The target is a RusA family crossover junction endodeoxyribonuclease from Corynebacterium, possibly a single domain of the protein. Its site spans one face of a helix and the neighbouring strands, and the design set against it is a 64-residue helical minibinder. All structures and outcomes here are model predictions, with no experimental test behind them.

Target sequence: MTTFFIPGHPRPQGSKRHVGNGRMIESSKHLKPWRDKCIQVMRLQNKREPINAPVKVTAEFVMPRPKRIVNPYPYQGDLDKLQRCMGDAMEQAGVLTNDSRIVRWIADKRYAHPDEQPGAHIHITQIVA

Starting binder: NEQREPYKASIKELEEVLKNPKALKKFAKENKKDKFFASMGKKKLTKKKKAFFKEIIKPLKKLV

Modelled complex:
């Protein structure tokens, strides 16, 4: 079992927008800094060779708490796109040989409690046959 | 509670990298595929790179 915490504001991957002339770009300028941080933090904390076997990933995405809670859950930042960023980061960081090894996700998105650090809590467990 | 031990170990290692030039060089060598980390072994840590480690360490300390 491998455990990481990446502090910050989780950002979605895969949102695109057109900028004219048929060009497409990533819709959020915040994605690359967040994804780079995920990769770097995982490289810092990972002590294992890349896993080349089926895994379950449990992810808790803790979004920054607003001054006033209007909705009980953070709606901005699609959960599946947060997962996509994290899967790419695991592969790029050498935690997994390939994100296709993720055969089970358990993922949640929520606001931080008061004084709680926003970020992503990640737990990786190999699936035993 | 079972999650605290990996965080404690990470804090200790990251603080050692910040304090000890030999530990920093070893870390940079082990992570030479990452240009950000690899460059740390050839130069003194910049304020920005030190801030990166501290940004990771501080939240981990709150979790333990």

The target's helix presents K37, Q40, V41, R43, L44 and Q45, followed by K47 in a loop, while its strands present T3, F4, F5, P7, H121 and H123. Each round mutates the baseline, the best binder so far, and is compared with it. Mutations always refer to the binder.

Round 1 makes F37→L + F52→Y. Both phenylalanines pack against target Q40 and L44, and F37 also meets target R43. With the pair in place, predicted binding falls, and the starting design remains the baseline. The variant has no reliable placement. A smaller side chain or an added hydroxyl may disturb the packing around target L44.

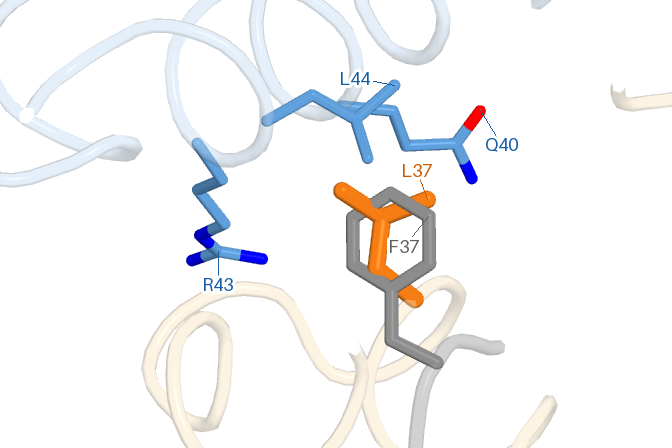
F37→L overlaid on the baseline pose near target Q40, R43 and L44, with the old side chain gray, the new one orange and target residues blue. Only one of the repeated predictions is pictured each time, with dashes for its possible hydrogen bonds; the discussion ignores those that don't recur across predictions.

Round 2 makes E55→K + P59→E. E55 forms a salt bridge with target K37, and P59 rests on target F5, P7 and Q117. The predicted verdict is reduced binding, so neither is kept. No dependable pose emerges. Lysine would face a like charge, and glutamate would bring a charge to a largely nonpolar patch.

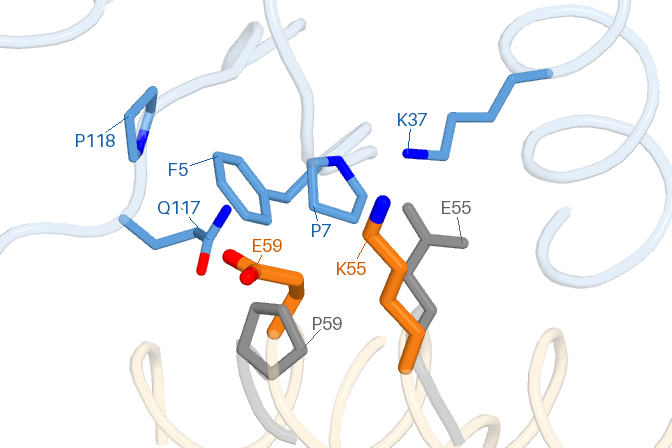
E55→K + P59→E overlaid on the baseline pose near target F5, P7, K37 and Q117.

Round 3 makes P6→M + S10→R in the first helix. P6 has no stable target contact, and S10 only grazes target Q45. With these mutations, the modelled complex seems far more tightly bound, and it becomes the baseline. M6 packs on target T3. R10 hydrogen-bonds to the target's T3 backbone and Q45, and packs against its F4 and Q45. Binder Q3 gains packing on target T3, while binder Y7 gains a hydrogen bond to it and loses packing on target F5. The longer side chains probably fill an underused space, and removing proline may steady the helix, but their shares cannot be separated.

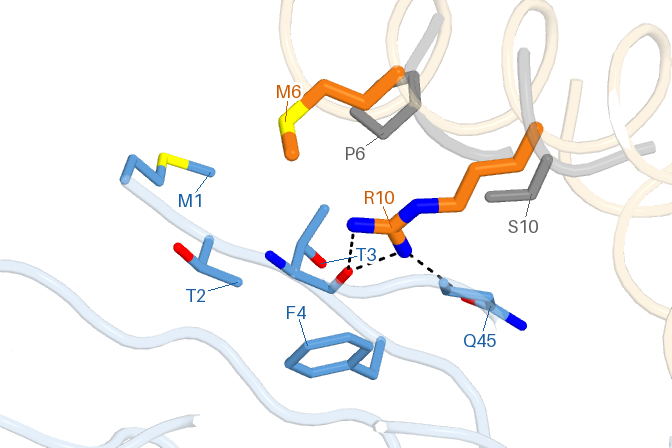
P6→M + S10→R beside target T3, F4 and Q45.

Round 4 makes Y7→L + F53→H. Y7 packs on and hydrogen-bonds to target T3 and F4, the latter through its backbone, and F53 touches target L44. With both in place, predicted binding falls sharply, and they are dropped. The binder's position becomes uncertain. Leucine lacks tyrosine's hydroxyl, and histidine is a more polar partner for a target leucine.

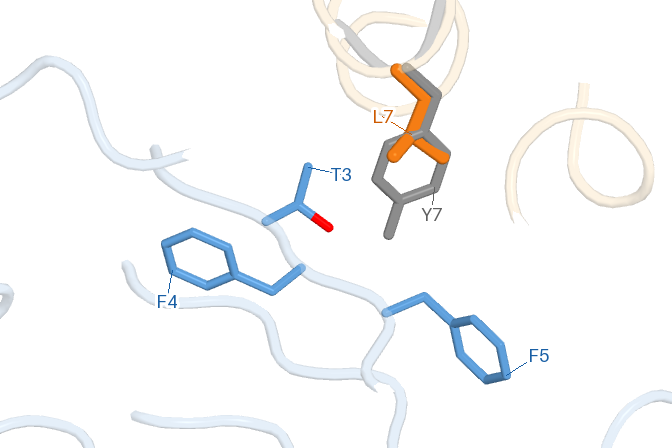
Y7→L overlaid on the baseline pose near target T3, F4 and F5.

Round 5 makes D34→T + F37→D. D34 forms a salt bridge with target R43, and F37 covers target Q40 and L44. The computed verdict is greatly reduced binding, and the baseline stands. No clear arrangement is found. Trading an aromatic ring for a carboxylate beside target L44 is a plausible cause, although the salt bridge is removed too.

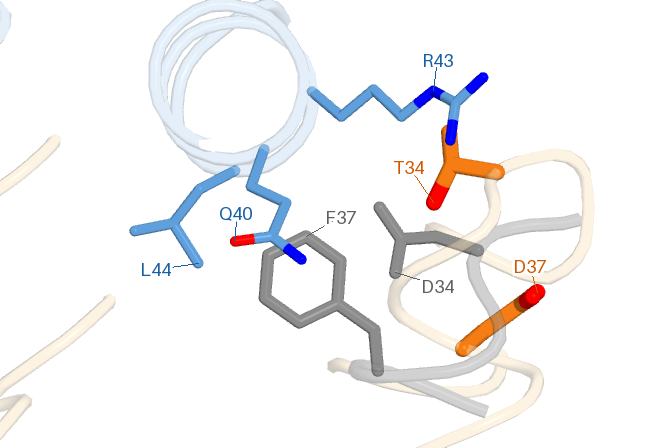
D34→T + F37→D overlaid on the baseline pose near target Q40, R43 and L44.

Round 6 makes F52→I + I56→V. F52 lies against target Q40, and I56 against target P7, V41 and L44. With this pair, the modelled complex seems much more loosely bound, and the variant is set aside. Its pose is unreliable. Both replacements are nonpolar but smaller, suggesting that size and shape matter here as well as hydrophobicity.

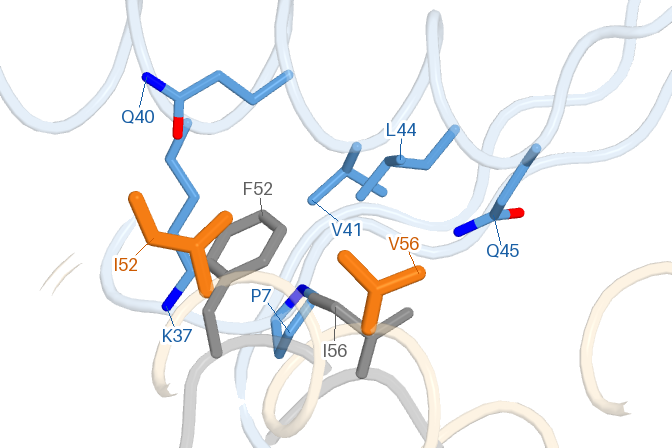
F52→I + I56→V near target P7, Q40, V41 and L44.

Round 7 makes F36→L + E55→R. F36 packs on target Q40, and E55 pairs with target K37. With these in place, predicted binding drops steeply, and neither is retained. The model cannot place the binder with confidence. As in round 2, a positive charge replaces the partner of a target lysine, though the lost ring may also count.

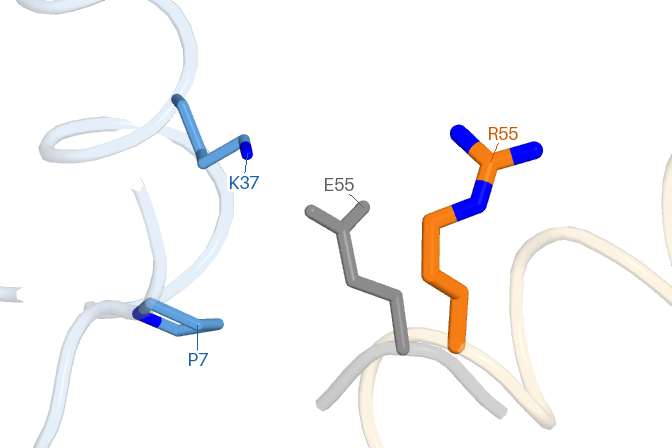
E55→R overlaid on the baseline pose near target P7 and K37.

Round 8 makes K33→R + F52→D. K33 brushes target R43, and F52 packs on target Q40. The predicted verdict is much weaker binding, leaving the baseline unchanged. No trustworthy pose results. The first mutation is conservative, so suspicion falls on the aspartate, which would be costly to bury against the target helix.

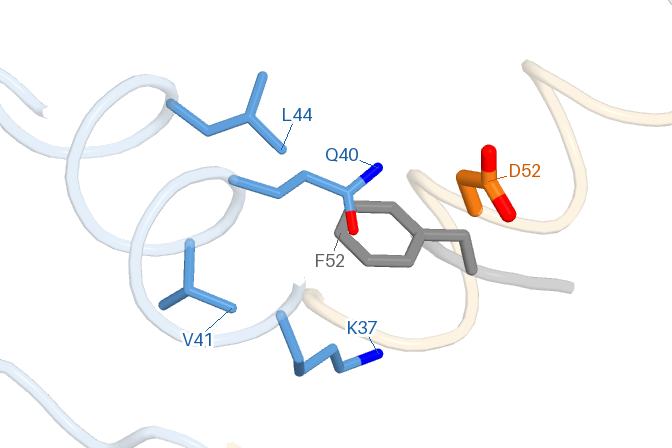
F52→D near target K37, Q40, V41 and L44.

Round 9 makes L14→K + F36→I. L14 contacts target L44, and F36 contacts target Q40. With both, the modelled complex seems far more loosely bound, and they are discarded. The docking is poorly defined. Lysine would add charge to the nonpolar cluster around target L44, and isoleucine may not replace a flat ring against glutamine.

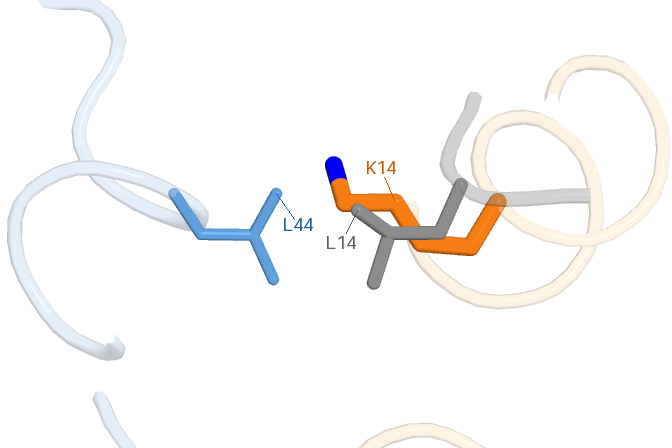
L14→K near target L44.

Round 10 makes D34→F alone, at the loop residue that packs on and forms a salt bridge with target R43. With D34→F in place, predicted binding stays about level, and the mutation is not adopted. F34 packs on target I39, R43 and A93. Binder Q3 and N31 gain hydrogen bonds to target H123 and R43, respectively, and binder E13 gains packing on target K47. The new contacts apparently offset the lost ion pair.

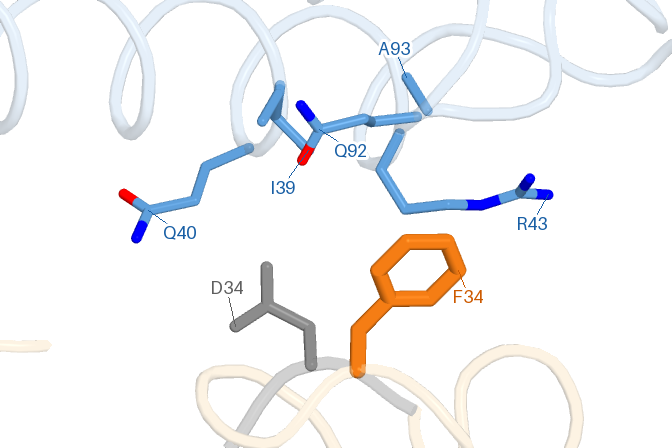
D34→F beside target I39, R43 and A93.

Round 11 makes P59→A in the fourth helix, where the proline touches target F5, P7 and Q117. The computed verdict is improved binding, and A59 enters the baseline. Alanine keeps the contacts with target F5 and P7 but not Q117. Binder F52 gains target V41, while binder R10 loses target F4. A small, helix-favouring residue may let this helix settle more closely.

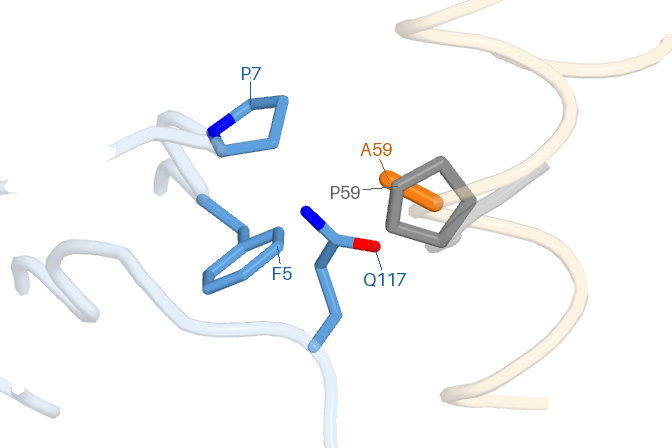
P59→A beside target F5, P7 and Q117.

Round 12 makes D34→F + K43→G. D34 still pairs with target R43, whereas the binder's own K43, in a loop, has no lasting target contact. With the two mutations, the modelled complex seems more tightly bound, and both are carried forward. F34 again packs on target I39, R43 and A93, binder N31 hydrogen-bonds to target R43, and binder F37 packs against that arginine. G43 makes no stable contact. Since D34→F alone was neutral on the previous baseline, the gain may depend on glycine easing the loop or on the presence of A59; the contacts do not settle this.

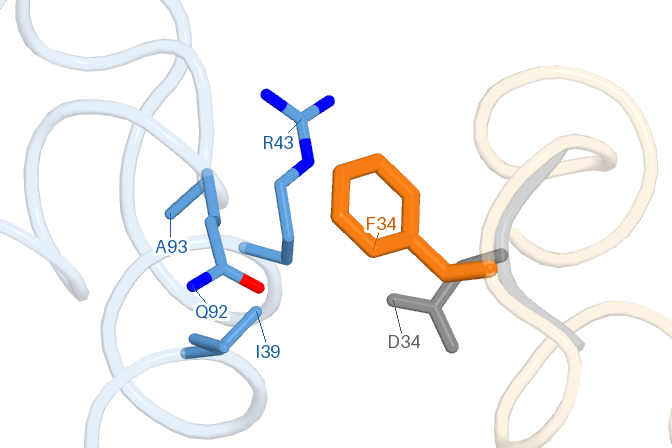
D34→F beside target I39, R43, Q92 and A93.

Round 13 makes L14→F + E30→D. L14 packs on target L44, and E30 only skims target R43. With both in place, predicted binding rises, giving a new baseline. F14 reaches target L44 and Q45, while D30 has no persistent contact. Binder N31 loses its hydrogen bond to target R43, and binder F34 loses target I39 and A93. Broader coverage by the new ring may outweigh these losses, though it is not tested alone.

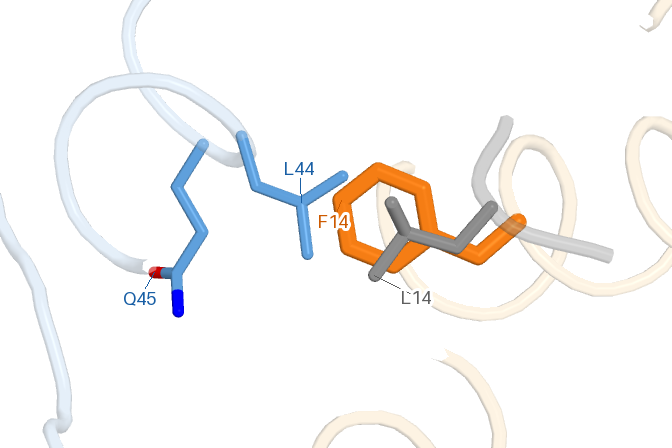
L14→F beside target L44 and Q45.

Round 14 makes L63→P, at a residue packing on target F5 and H121. The predicted verdict is reduced binding, so leucine stays. P63 holds no steady contact, and binder Y7 loses packing on target F4, although binder L60 gains target Q45. Proline probably lacks the reach to cover this patch and may distort the helix end.

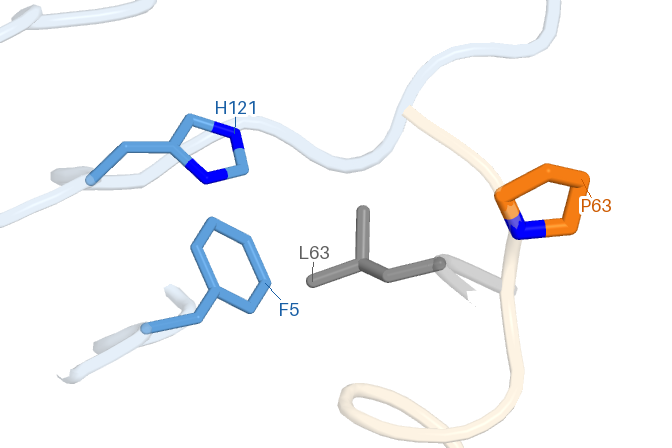
L63→P near target F5 and H121.

Round 15 makes E13→L + A59→L. E13 forms a salt bridge with target K47, and A59 sits against target F5 and P7. With this pair, the modelled complex seems much more loosely bound, and the baseline holds. No convincing pose remains. The ion pair is removed, and leucine may crowd a space that suits alanine.

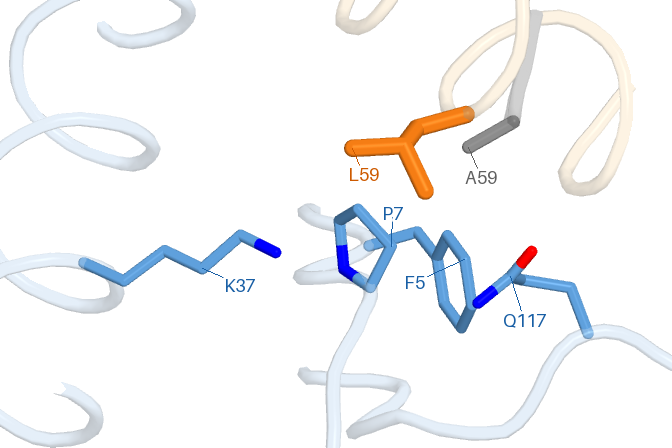
A59→L overlaid on the baseline pose near target F5, P7 and Q117.

Round 16 makes Y7→T + F14→K. Y7 packs on target T3 and F4 and hydrogen-bonds to T3 and the backbone of F4 and F5 in that strand. F14 covers target L44 and Q45. With these in place, predicted binding falls sharply, and both are rejected. The placement is again uncertain. Threonine has a hydroxyl but probably lacks the reach, and lysine brings charge beside target L44, as in round 9.

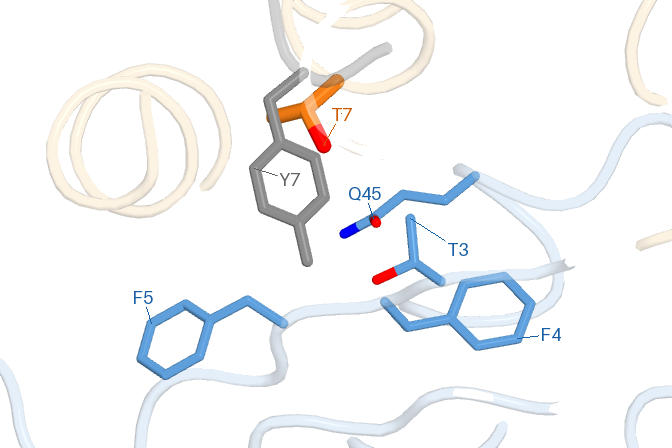
Y7→T overlaid on the baseline pose near target T3, F4 and F5.

Round 17 makes F34→D + E55→L. F34 packs on target R43, while E55 touches target P7 and pairs with target K37. The computed verdict is greatly reduced binding, and neither is kept. The model finds no secure pose. Aspartate at 34 was tolerated in earlier baselines, which points toward the lost charge at 55 without isolating it.

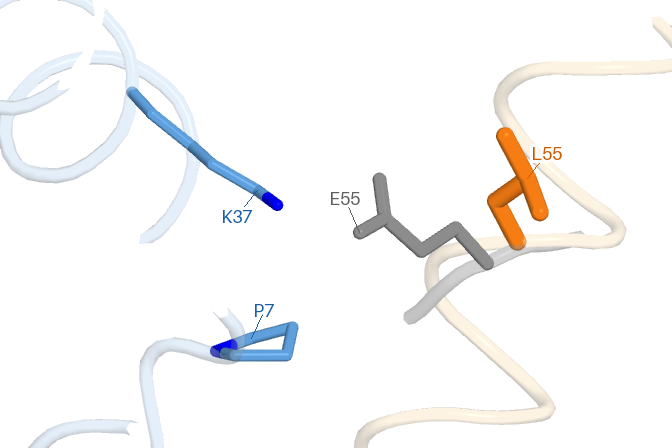
E55→L overlaid on the baseline pose near target P7 and K37.

Round 18 makes F37→W + F53→Y. Both phenylalanines contact target L44, and F37 also meets target R43. With the substitutions, the modelled complex seems far more loosely bound, and the baseline is retained. Y53 still packs on target L44, but W37 merely grazes target N46. Binder F34 gains target K47, binder F27 loses target L44, and binder Q3 and Y7 lose hydrogen bonds to target T3 and the F5 backbone, respectively. The bulkier rings appear to shift the interface.

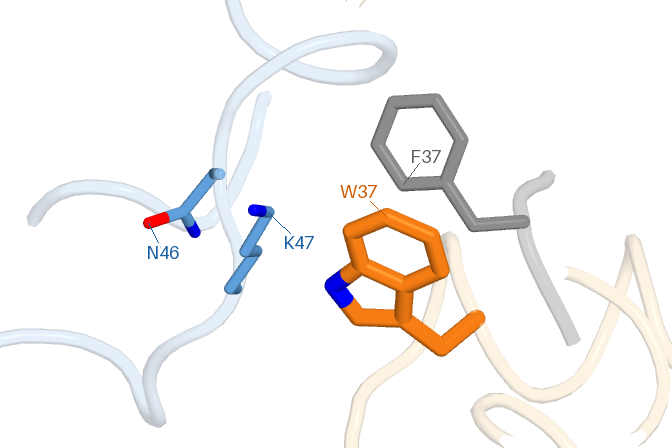
F37→W near target N46 and K47, with the previous binder overlaid on the new pose.

Round 19 makes E2→Y + F52→H. E2 has no stable target contact, and F52 packs on target Q40, V41 and L44. With both in place, predicted binding drops steeply, and they are not adopted. No reliable pose is obtained. Histidine's smaller, polar ring probably fits this surface poorly, in keeping with the other replacements of F52.

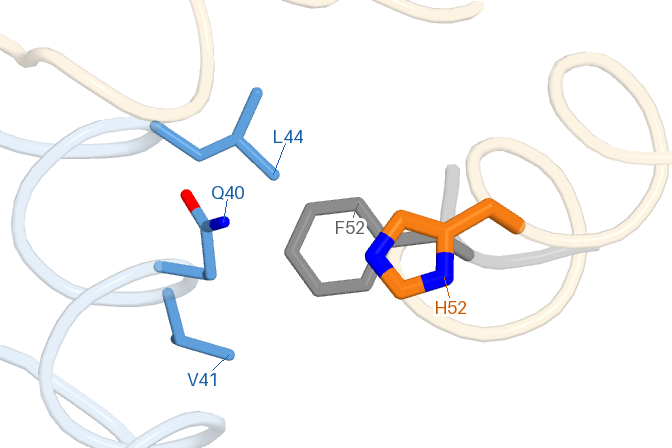
F52→H overlaid on the baseline pose near target Q40, V41 and L44.

The best design is the baseline from round 13, carrying P6→M + S10→R + L14→F + E30→D + D34→F + K43→G + P59→A. It has a confidently modelled interface and is predicted to bind far better than the start.

Final binder: NEQREMYKARIKEFEEVLKNPKALKKFAKDNKKFKFFASMGKGKLTKKKKAFFKEIIKALKKLV

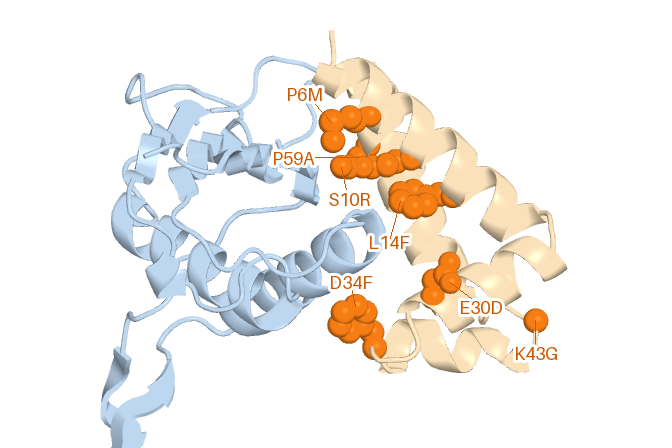
The final complex, with the target pale blue, the binder pale orange and side chains that differ from the start as orange spheres.

The predictions favor a closely fitted nonpolar surface over target Q40, V41 and L44, supplied by binder F14, F27, F36, F37, F52, F53 and I56. Along the target's first strand, they favor long side chains that pack or hydrogen-bond: binder M6, Y7 and R10, the last also reaching target Q45. Target F5 is best met by a small alanine at binder position 59, beside target P7, and a leucine at 63, beside target H121. At the edges, the favored designs keep binder E55 and E13 opposite target K37 and K47, whereas target R43 accepts either aspartate or phenylalanine at binder position 34.

The predictions disfavor charged or polar groups in the nonpolar cluster, smaller or bulkier substitutes for its phenylalanines, loss of Y7 or the acid at 55, larger residues at 59, and proline at 59 or 63. Most of these preferences come from paired mutations and remain inferences; only those against the two prolines rest on single mutations.